This site asks a binder to cover hydrophobic side chains while satisfying the charged groups around them. The target is a toxin from Aurantimonas sp. 22II-16-19i, possibly one domain of it, and here its leucines and a tryptophan lie among acidic residues, arginines and polar backbone groups, all costly to bury without a partner.

Target sequence: MKIAWSDEKDAILKQQYGFGFDRVVVALSAERLLDERAHPNRVRYPHQYQWIVEIDGYAWVVPFVRRADGVFFKTMYPSRKATKHYLESRK

Starting nanobody (VHH): DVQLQASGGGSVQAGGSLRLSCVASQNISGMLLVGWYRQVPGSQRERVALIANKRARYAGSVEGRFTISRDNAKNSIYLQMNNLKPEDSAVYYCRAASLLEYWGQGTQVTVSS

The predicted pose of the binder on its target:
């Protein structure tokens, strides 16, 4: 069982956000998975799902696919909508 | 190679209650999430309830009526269904997932008016 991603995408994410996919792995190990949902564009991405994870108090959307031996992360991005829905509504 | 066995379905009048059970063949306490899904013939399987770590989330159509719970000591996942409606009739499937996912074989729930 393994987690994989594109090294090229990871480098782009590190330039853009200062960190990459390894922070998702840390969040999963630290019990910071908030939700799993189907990709909202089912027509274009019928087999993709999204993990919503907490990183540094903010919600990140992580589109992924499951493979026979694990998961492949496609990208990650912070979401104000998900932060409001999953983290600010925890009262 | 985790096997999930779902049970507890049956026929019930509208307004009634049922409790579904799902027993795992191995320890599932380390799974990232557990859940219940349902499917009527001709439709896509839909999420009913999910626990991610320690937080439960529900489909809007069942919120306030259904309660998902998890008993790690018994390797079991439960769905308490109260105030049942005919539109709740479906085959219900339990799920346990981490990097891989495992599904139960389903248990039929039929609610008559």
């Amino acid at each position: 069982m393994k987690i994989a991603w594109s090294d090229e995408k990871d480098a782009i994410l590190k330039q853009q956000y200062g960190f990459g996919f390894d922070r998702v792995v840390v969040a999963l190990s630290a019990e910071r998975l908030l939700d799993e949902r189907a990709h909202p564009n089912r027509v274009r991405y019928p087999h993709q799902y999204q993990w919503i994870v907490e990183i540094d108090g903010y919600a990140w959307v992580v589109p992924f696919v499951r493979r026979a031996d694990g998961v492949f992360f496609k990208t990650m991005y912070p979401s104000r909508k998900a932060t409001k829905h999953y983290l600010e509504s925890r009262k | 190679d985790v096997q999930l066995q779902a049970s507890g379905g049956g026929s019930v009048q509208a307004g009634g209650s049922l409790r579904l059970s799902c027993v795992a063949s191995q320890n599932i306490s380390g799974m990232l999430l557990v859940g219940w899904y349902r499917q009527v013939p001709g439709s896509q399987r839909e999420r009913v309830a999910l626990i991610a770590n320690k937080r439960a989330r529900y489909a809007g159509s069942v919120e306030g009526r259904f309660t998902i719970s998890r008993d790690n000591a018994k390797n079991s996942i439960y769905l308490q269904m109260n105030n049942l409606k005919p539109e709740d009739s479906a085959v219900y499937y339990c799920r346990a997932a981490s990097l891989l996912e495992y599904w139960g074989q389903g248990t039929q729930v039929t609610v008559s008016s």

Every structure and binding outcome here is a computed prediction, not a measurement. Numbering runs sequentially along each chain, not by an antibody scheme. Each round starts from the best design so far, and residues are the binder's unless assigned to the target.

## Round 1: A52→S

A52→S in CDR2 is predicted to weaken binding greatly. Alanine rests against target L33, whereas the serine variant has no reliable placement. The added hydroxyl may lose its water beside that leucine without finding a partner. Alanine stays.

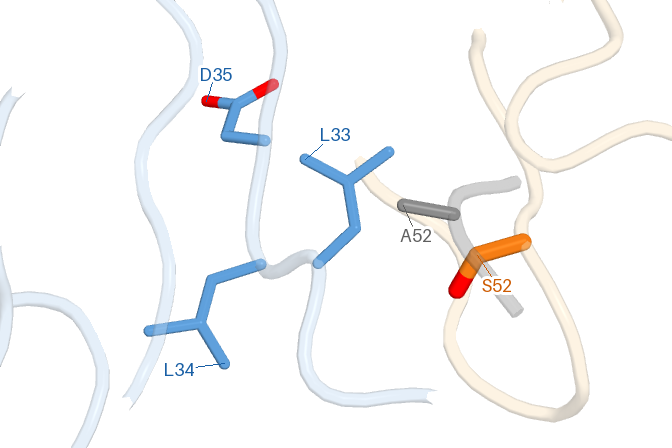
A52→S laid onto the earlier pose, with the old side chain gray, the new one orange and target L33, L34 and D35 blue. Here and below, any dashes link polar atoms that lie close in one sampled model; the text counts only contacts that most of the models share.

## Round 2: L50→N, A52→Y

With L50→N and A52→Y in CDR2, predicted binding is much weaker. L50 only grazes target D35 and E36, while A52 meets target L33. No convincing complex forms, perhaps because tyrosine is too bulky, though the changes cannot be separated. Neither is kept.

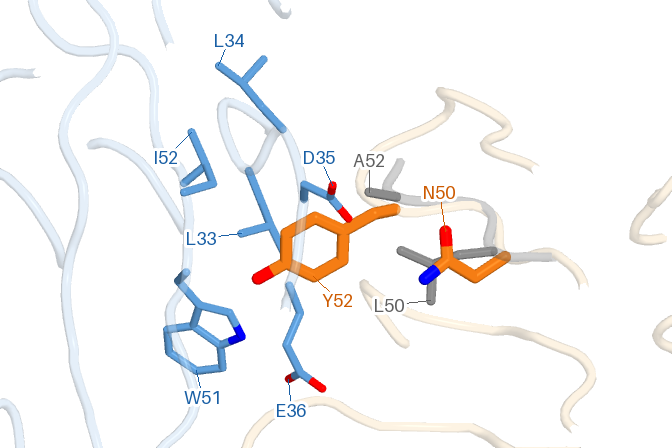
A52→Y and L50→N on the earlier pose, near target L33, D35, E36 and W51.

## Round 3: N53→Y, L99→Q

Pairing N53→Y in CDR2 with L99→Q in CDR3 is far inferior by the score. N53 hydrogen-bonds to the backbone of target E31, and L99 lies against target M1, K2, I3 and V71. Glutamine may suit that largely nonpolar patch poorly, but the variant's placement is uncertain. Both are dropped.

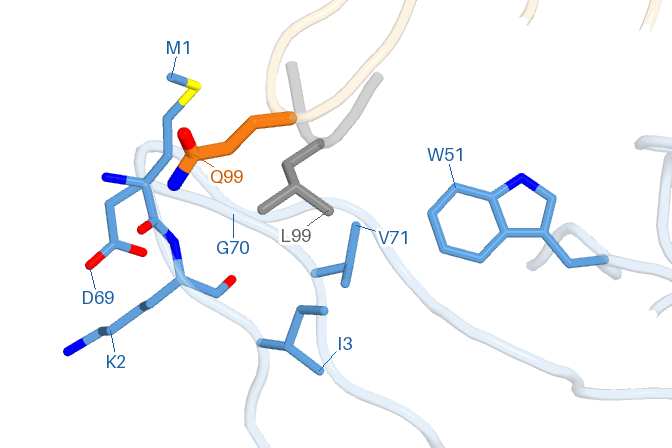
L99→Q on the earlier pose, near target M1, K2, I3 and V71.

## Round 4: R57→F, E101→Y

R57→F in CDR2 and E101→Y in CDR3 are expected to reduce affinity sharply. R57 hydrogen-bonds to the backbone of target L34, and E101 leans on target R66. Phenylalanine's side chain cannot make that bond, which may help explain why no dependable pose emerges. The starting design stands.

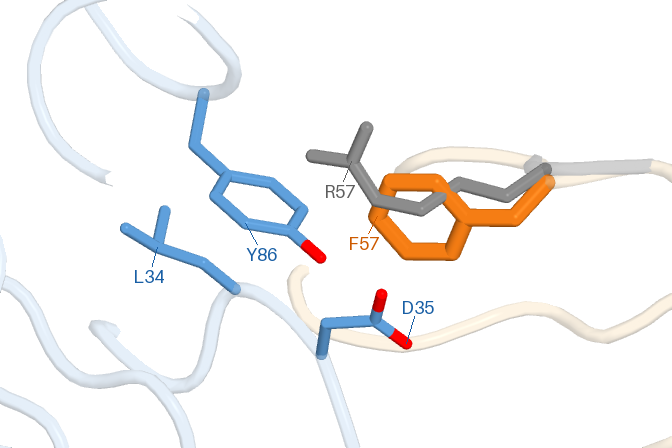
R57→F on the earlier pose, beside target L34, D35 and Y86.

## Round 5: L50→K, A52→L, N53→D

The CDR2 trio L50→K, A52→L and N53→D is predicted to diminish binding severely and is discarded. The complex is unresolved, but the old contacts suggest possible causes: leucine could crowd target L33 where alanine fits, and aspartate brings a negative charge toward target E31.

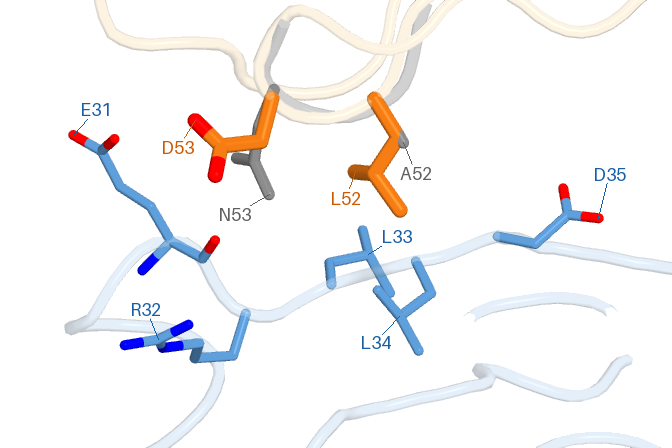
N53→D and A52→L on the earlier pose, along target E31 to D35.

## Round 6: R95→K, E101→P

Predicted binding is far weaker after R95→K and E101→P in CDR3. R95 forms a salt bridge with target E36, and E101 touches target R66. Lysine keeps the charge but alters its geometry, while proline constrains the backbone. Either could explain the loss of a credible pose, and neither stays.

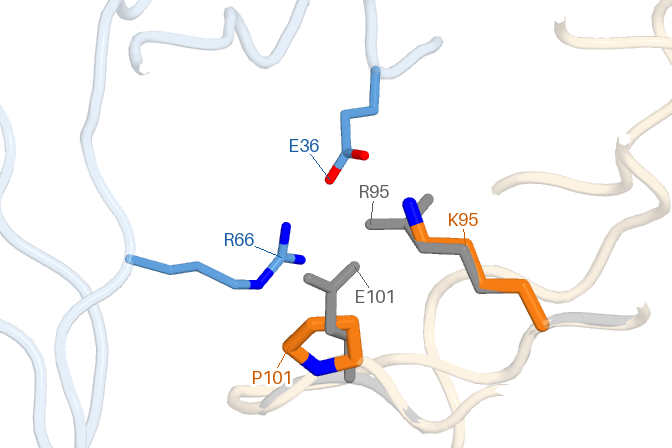
R95→K and E101→P on the earlier pose, with target E36 and R66.

## Round 7: L32→F

L32→F in CDR1 is predicted to strengthen binding. Leucine contacts target L33 and W51, and phenylalanine keeps both while reaching target L28. Fuller coverage of this hydrophobic patch apparently outweighs losses elsewhere: N53 gives up its hydrogen bond and packing with target E31, and L99 leaves target M1. F32 is carried forward.

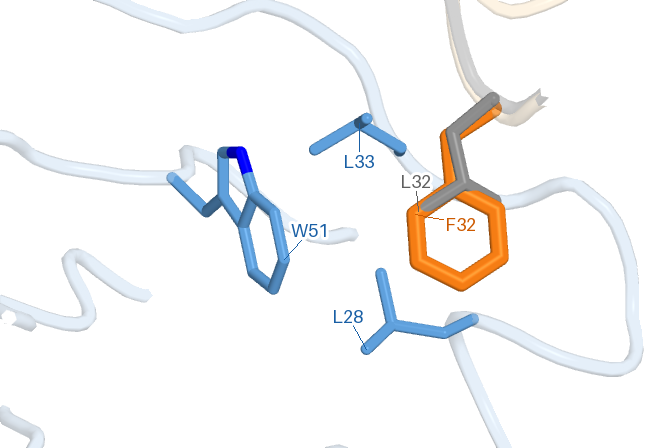
L32→F with target L28, L33 and W51.

## Round 8: A97→R

A97→R in CDR3 is markedly inferior by the score. Alanine merely brushes target R66, while arginine forms a salt bridge with target E36, and K54 gains another with target E31. However, E101 now sits near the like-charged target E36, binder L33 loses contact with that residue, and S98 loses its backbone hydrogen bond to target R66. The rearrangement seems to cost more than the bridges repay, so A97 remains.

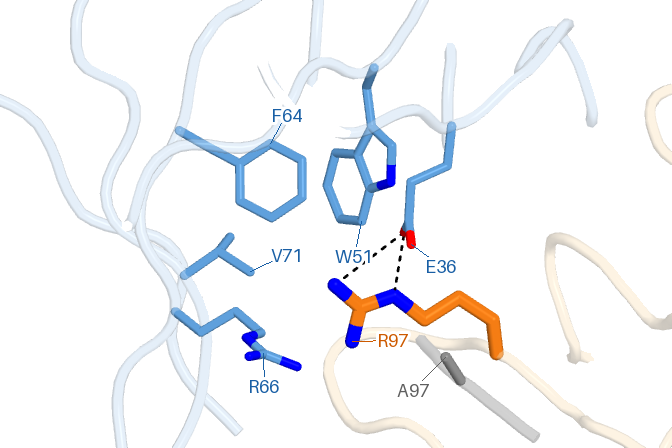
A97→R with target E36, W51 and R66.

## Round 9: L33→Q

L33→Q in CDR1 is expected to reduce affinity greatly. Binder L33 lies against target E36, but the glutamine variant finds no trustworthy fit. Even beside an acid, this position seems to need a nonpolar surface or leucine's shape. Leucine is retained.

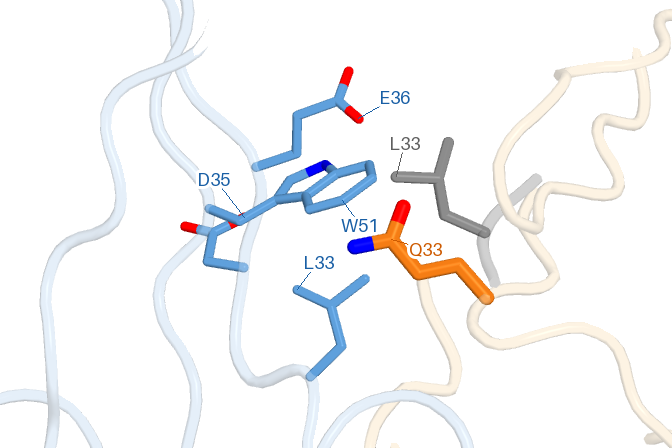
Binder L33→Q with target L33, D35, E36 and W51.

## Round 10: R57→S, E101→N

Together, R57→S and E101→N are predicted to weaken binding drastically and are set aside. Serine is probably too short to replace R57 against target L34 and Y86, and neutral asparagine cannot keep the salt bridge E101 now makes with target R66. With no firm pose, their shares are unknown.

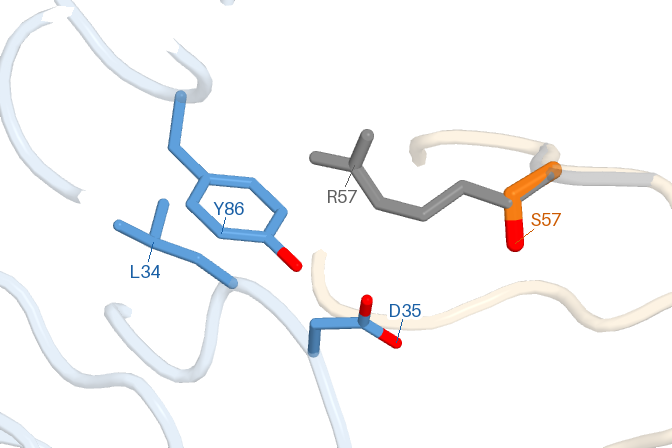
R57→S on the earlier pose, near target L34, D35 and Y86.

## Round 11: N53→S, R55→N, S98→G

N53→S and R55→N in CDR2, with S98→G in CDR3, are predicted to boost binding. Where N53 hardly reaches the target, S53 settles against target E31 and L33, and both S53 and N55 hydrogen-bond to the backbone of target L33. Removing R55 also ends a close approach to the like-charged target R90.

G98 preserves the backbone bond to target R66, although E101 loses its salt bridge there, and A52 gains contact with target L33 and L34. A snugger CDR2 with less repulsion is a plausible explanation, but no change is isolated. All three are adopted.

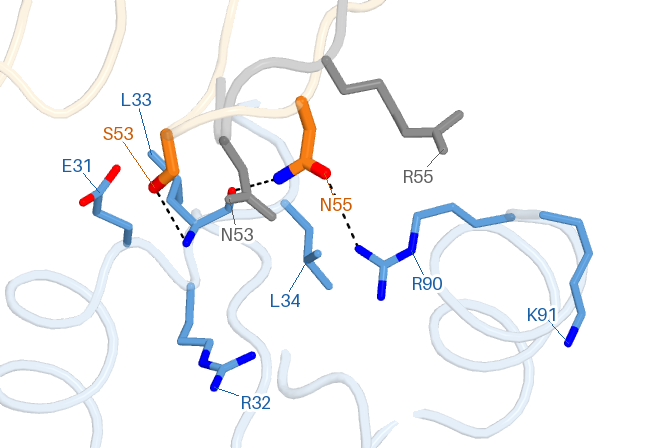
N53→S and R55→N with target E31, L33, L34 and R90.

## Round 12: R95→P

With R95→P, predicted binding is much weaker. Proline cannot reproduce the salt bridge to target E36 and may distort the base of CDR3. Any relief from the nearby positive charge of target R66 appears insufficient, since the binder has no clear placement. R95 stays.

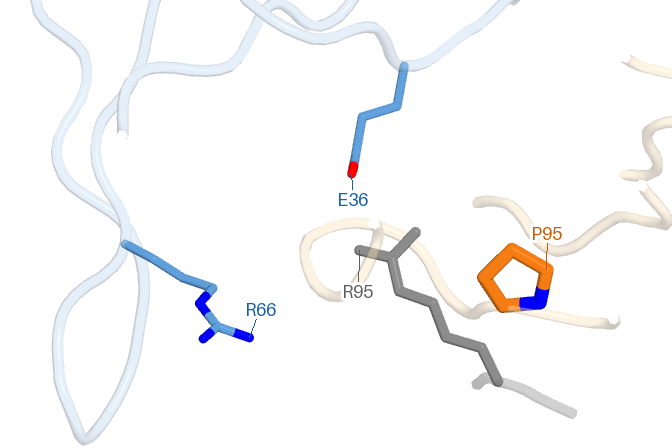
R95→P with target E36 and R66.

## Round 13: F32→L, R95→M, L99→F

The combination F32→L, R95→M and L99→F is far inferior by the score and is dropped. It removes the ring touching target L28 and W51, takes away the charge paired with target E36, and adds bulk beside target K2 and I3. Any of these could account for the poorly defined complex.

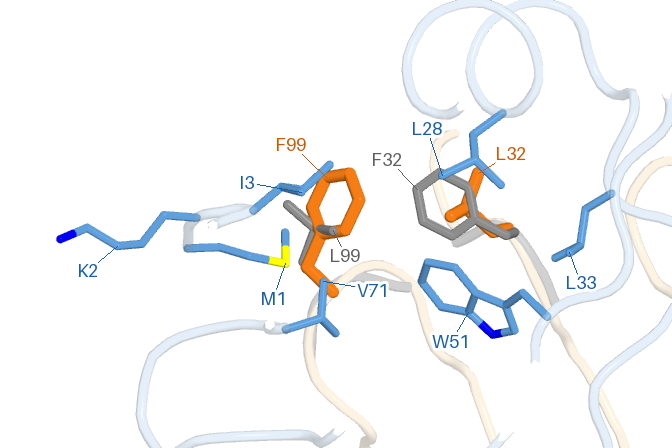
L99→F and F32→L with target K2, I3, L28 and W51.

## Round 14: R57→L, R95→K

R57→L with R95→K is predicted to diminish binding steeply. Leucine's side chain cannot hydrogen-bond to the backbone of target L34, and lysine may engage target E36 less well than arginine. Without a reliable structure, both explanations are tentative. The arginines remain.

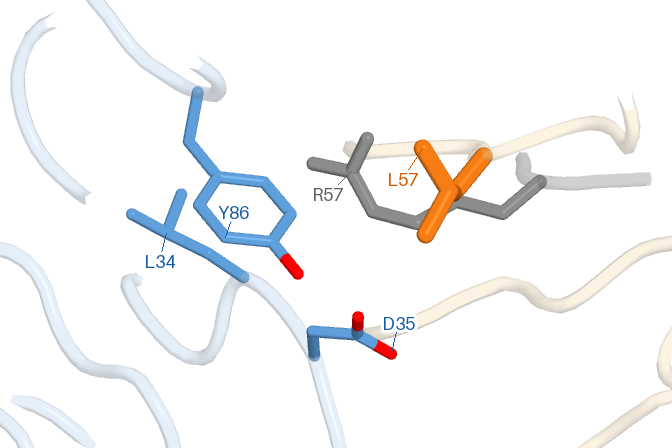
R57→L with target L34, D35 and Y86.

## Round 15: K54→R, R57→H

K54→R and R57→H in CDR2 are expected to enhance affinity. Each inherits its predecessor's contacts: R54 forms a salt bridge with target E31, and H57 hydrogen-bonds to the backbone of target L34 while touching target D35 and Y86. These alone do not explain the gain.

It may come from small adjustments elsewhere, as binder L33 reaches target W51, A52 trades target L34 for D35, and E101 recovers its salt bridge with target R66. Both changes go forward.

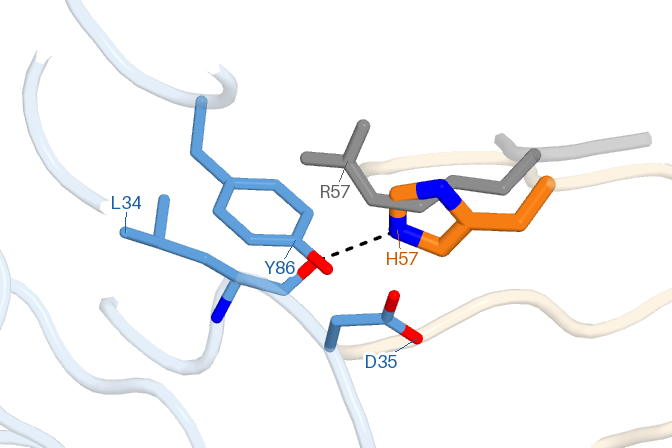
R57→H with target L34, D35 and Y86.

## Round 16: R54→Y

Predicted binding is weaker with R54→Y. Tyrosine still lies against target E31, but a hydrogen bond replaces the salt bridge. This suggests that the positive charge contributes something a neutral donor does not, and R54 is kept.

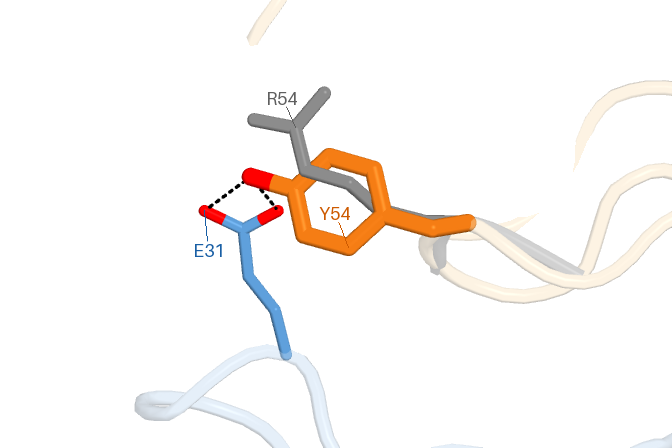
R54→Y with target E31.

## Round 17: S53→P, R54→F

S53→P and R54→F are expected to reduce affinity substantially. Proline lacks the hydrogen-bond donors that S53 can offer the backbone of target L33, and phenylalanine has no charge to pair with target E31. Either might explain why no convincing pose remains, and neither is retained.

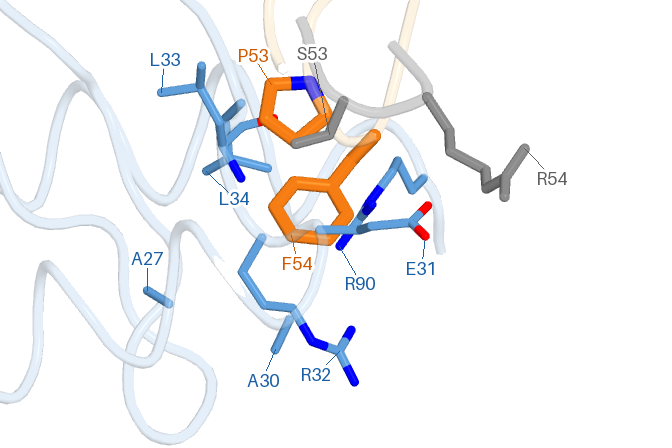
S53→P and R54→F on the earlier pose, near target E31, R32, L33 and L34.

## What this target wants

The best design overall comes from round 15 and carries L32→F, N53→S, K54→R, R55→N, R57→H and S98→G. It is far superior to the start by the score, and its interface is predicted with confidence.

Final sequence: DVQLQASGGGSVQAGGSLRLSCVASQNISGMFLVGWYRQVPGSQRERVALIASRNAHYAGSVEGRFTISRDNAKNSIYLQMNNLKPEDSAVYYCRAAGLLEYWGQGTQVTVSS

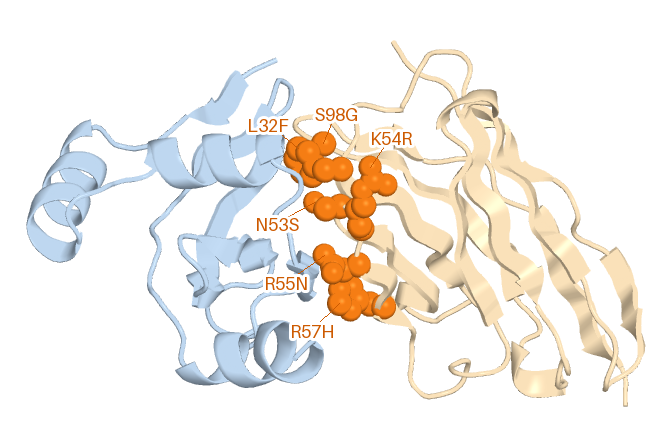
The final complex, with the target pale blue, the binder pale orange and side chains that differ from the start as orange spheres.

The predictions favor hydrophobic cover from CDR1, with F32 and binder L33 over the patch formed by target L28, L33 and W51. In CDR2 they favor a small nonpolar residue at 52, a positive charge at 54 facing target E31, and hydrogen-bonding residues at 53, 55 and 57 along the backbone of target L33 and L34. The support for those last three comes only from combined changes.

Framework R47, never varied, pairs with target D35, and R95 with target E36. Target R66 is held by E101 and the backbone of G98 and L99, while L99 and L100 cover target I3 and M1.

The predictions disfavor polar replacements at binder 33 and 52, losing the charge at 54, proline at 95 and arginine at 97. Less certainly, they argue against bulk at 52 and against side chains at 57 that cannot reach and bond to the target's backbone.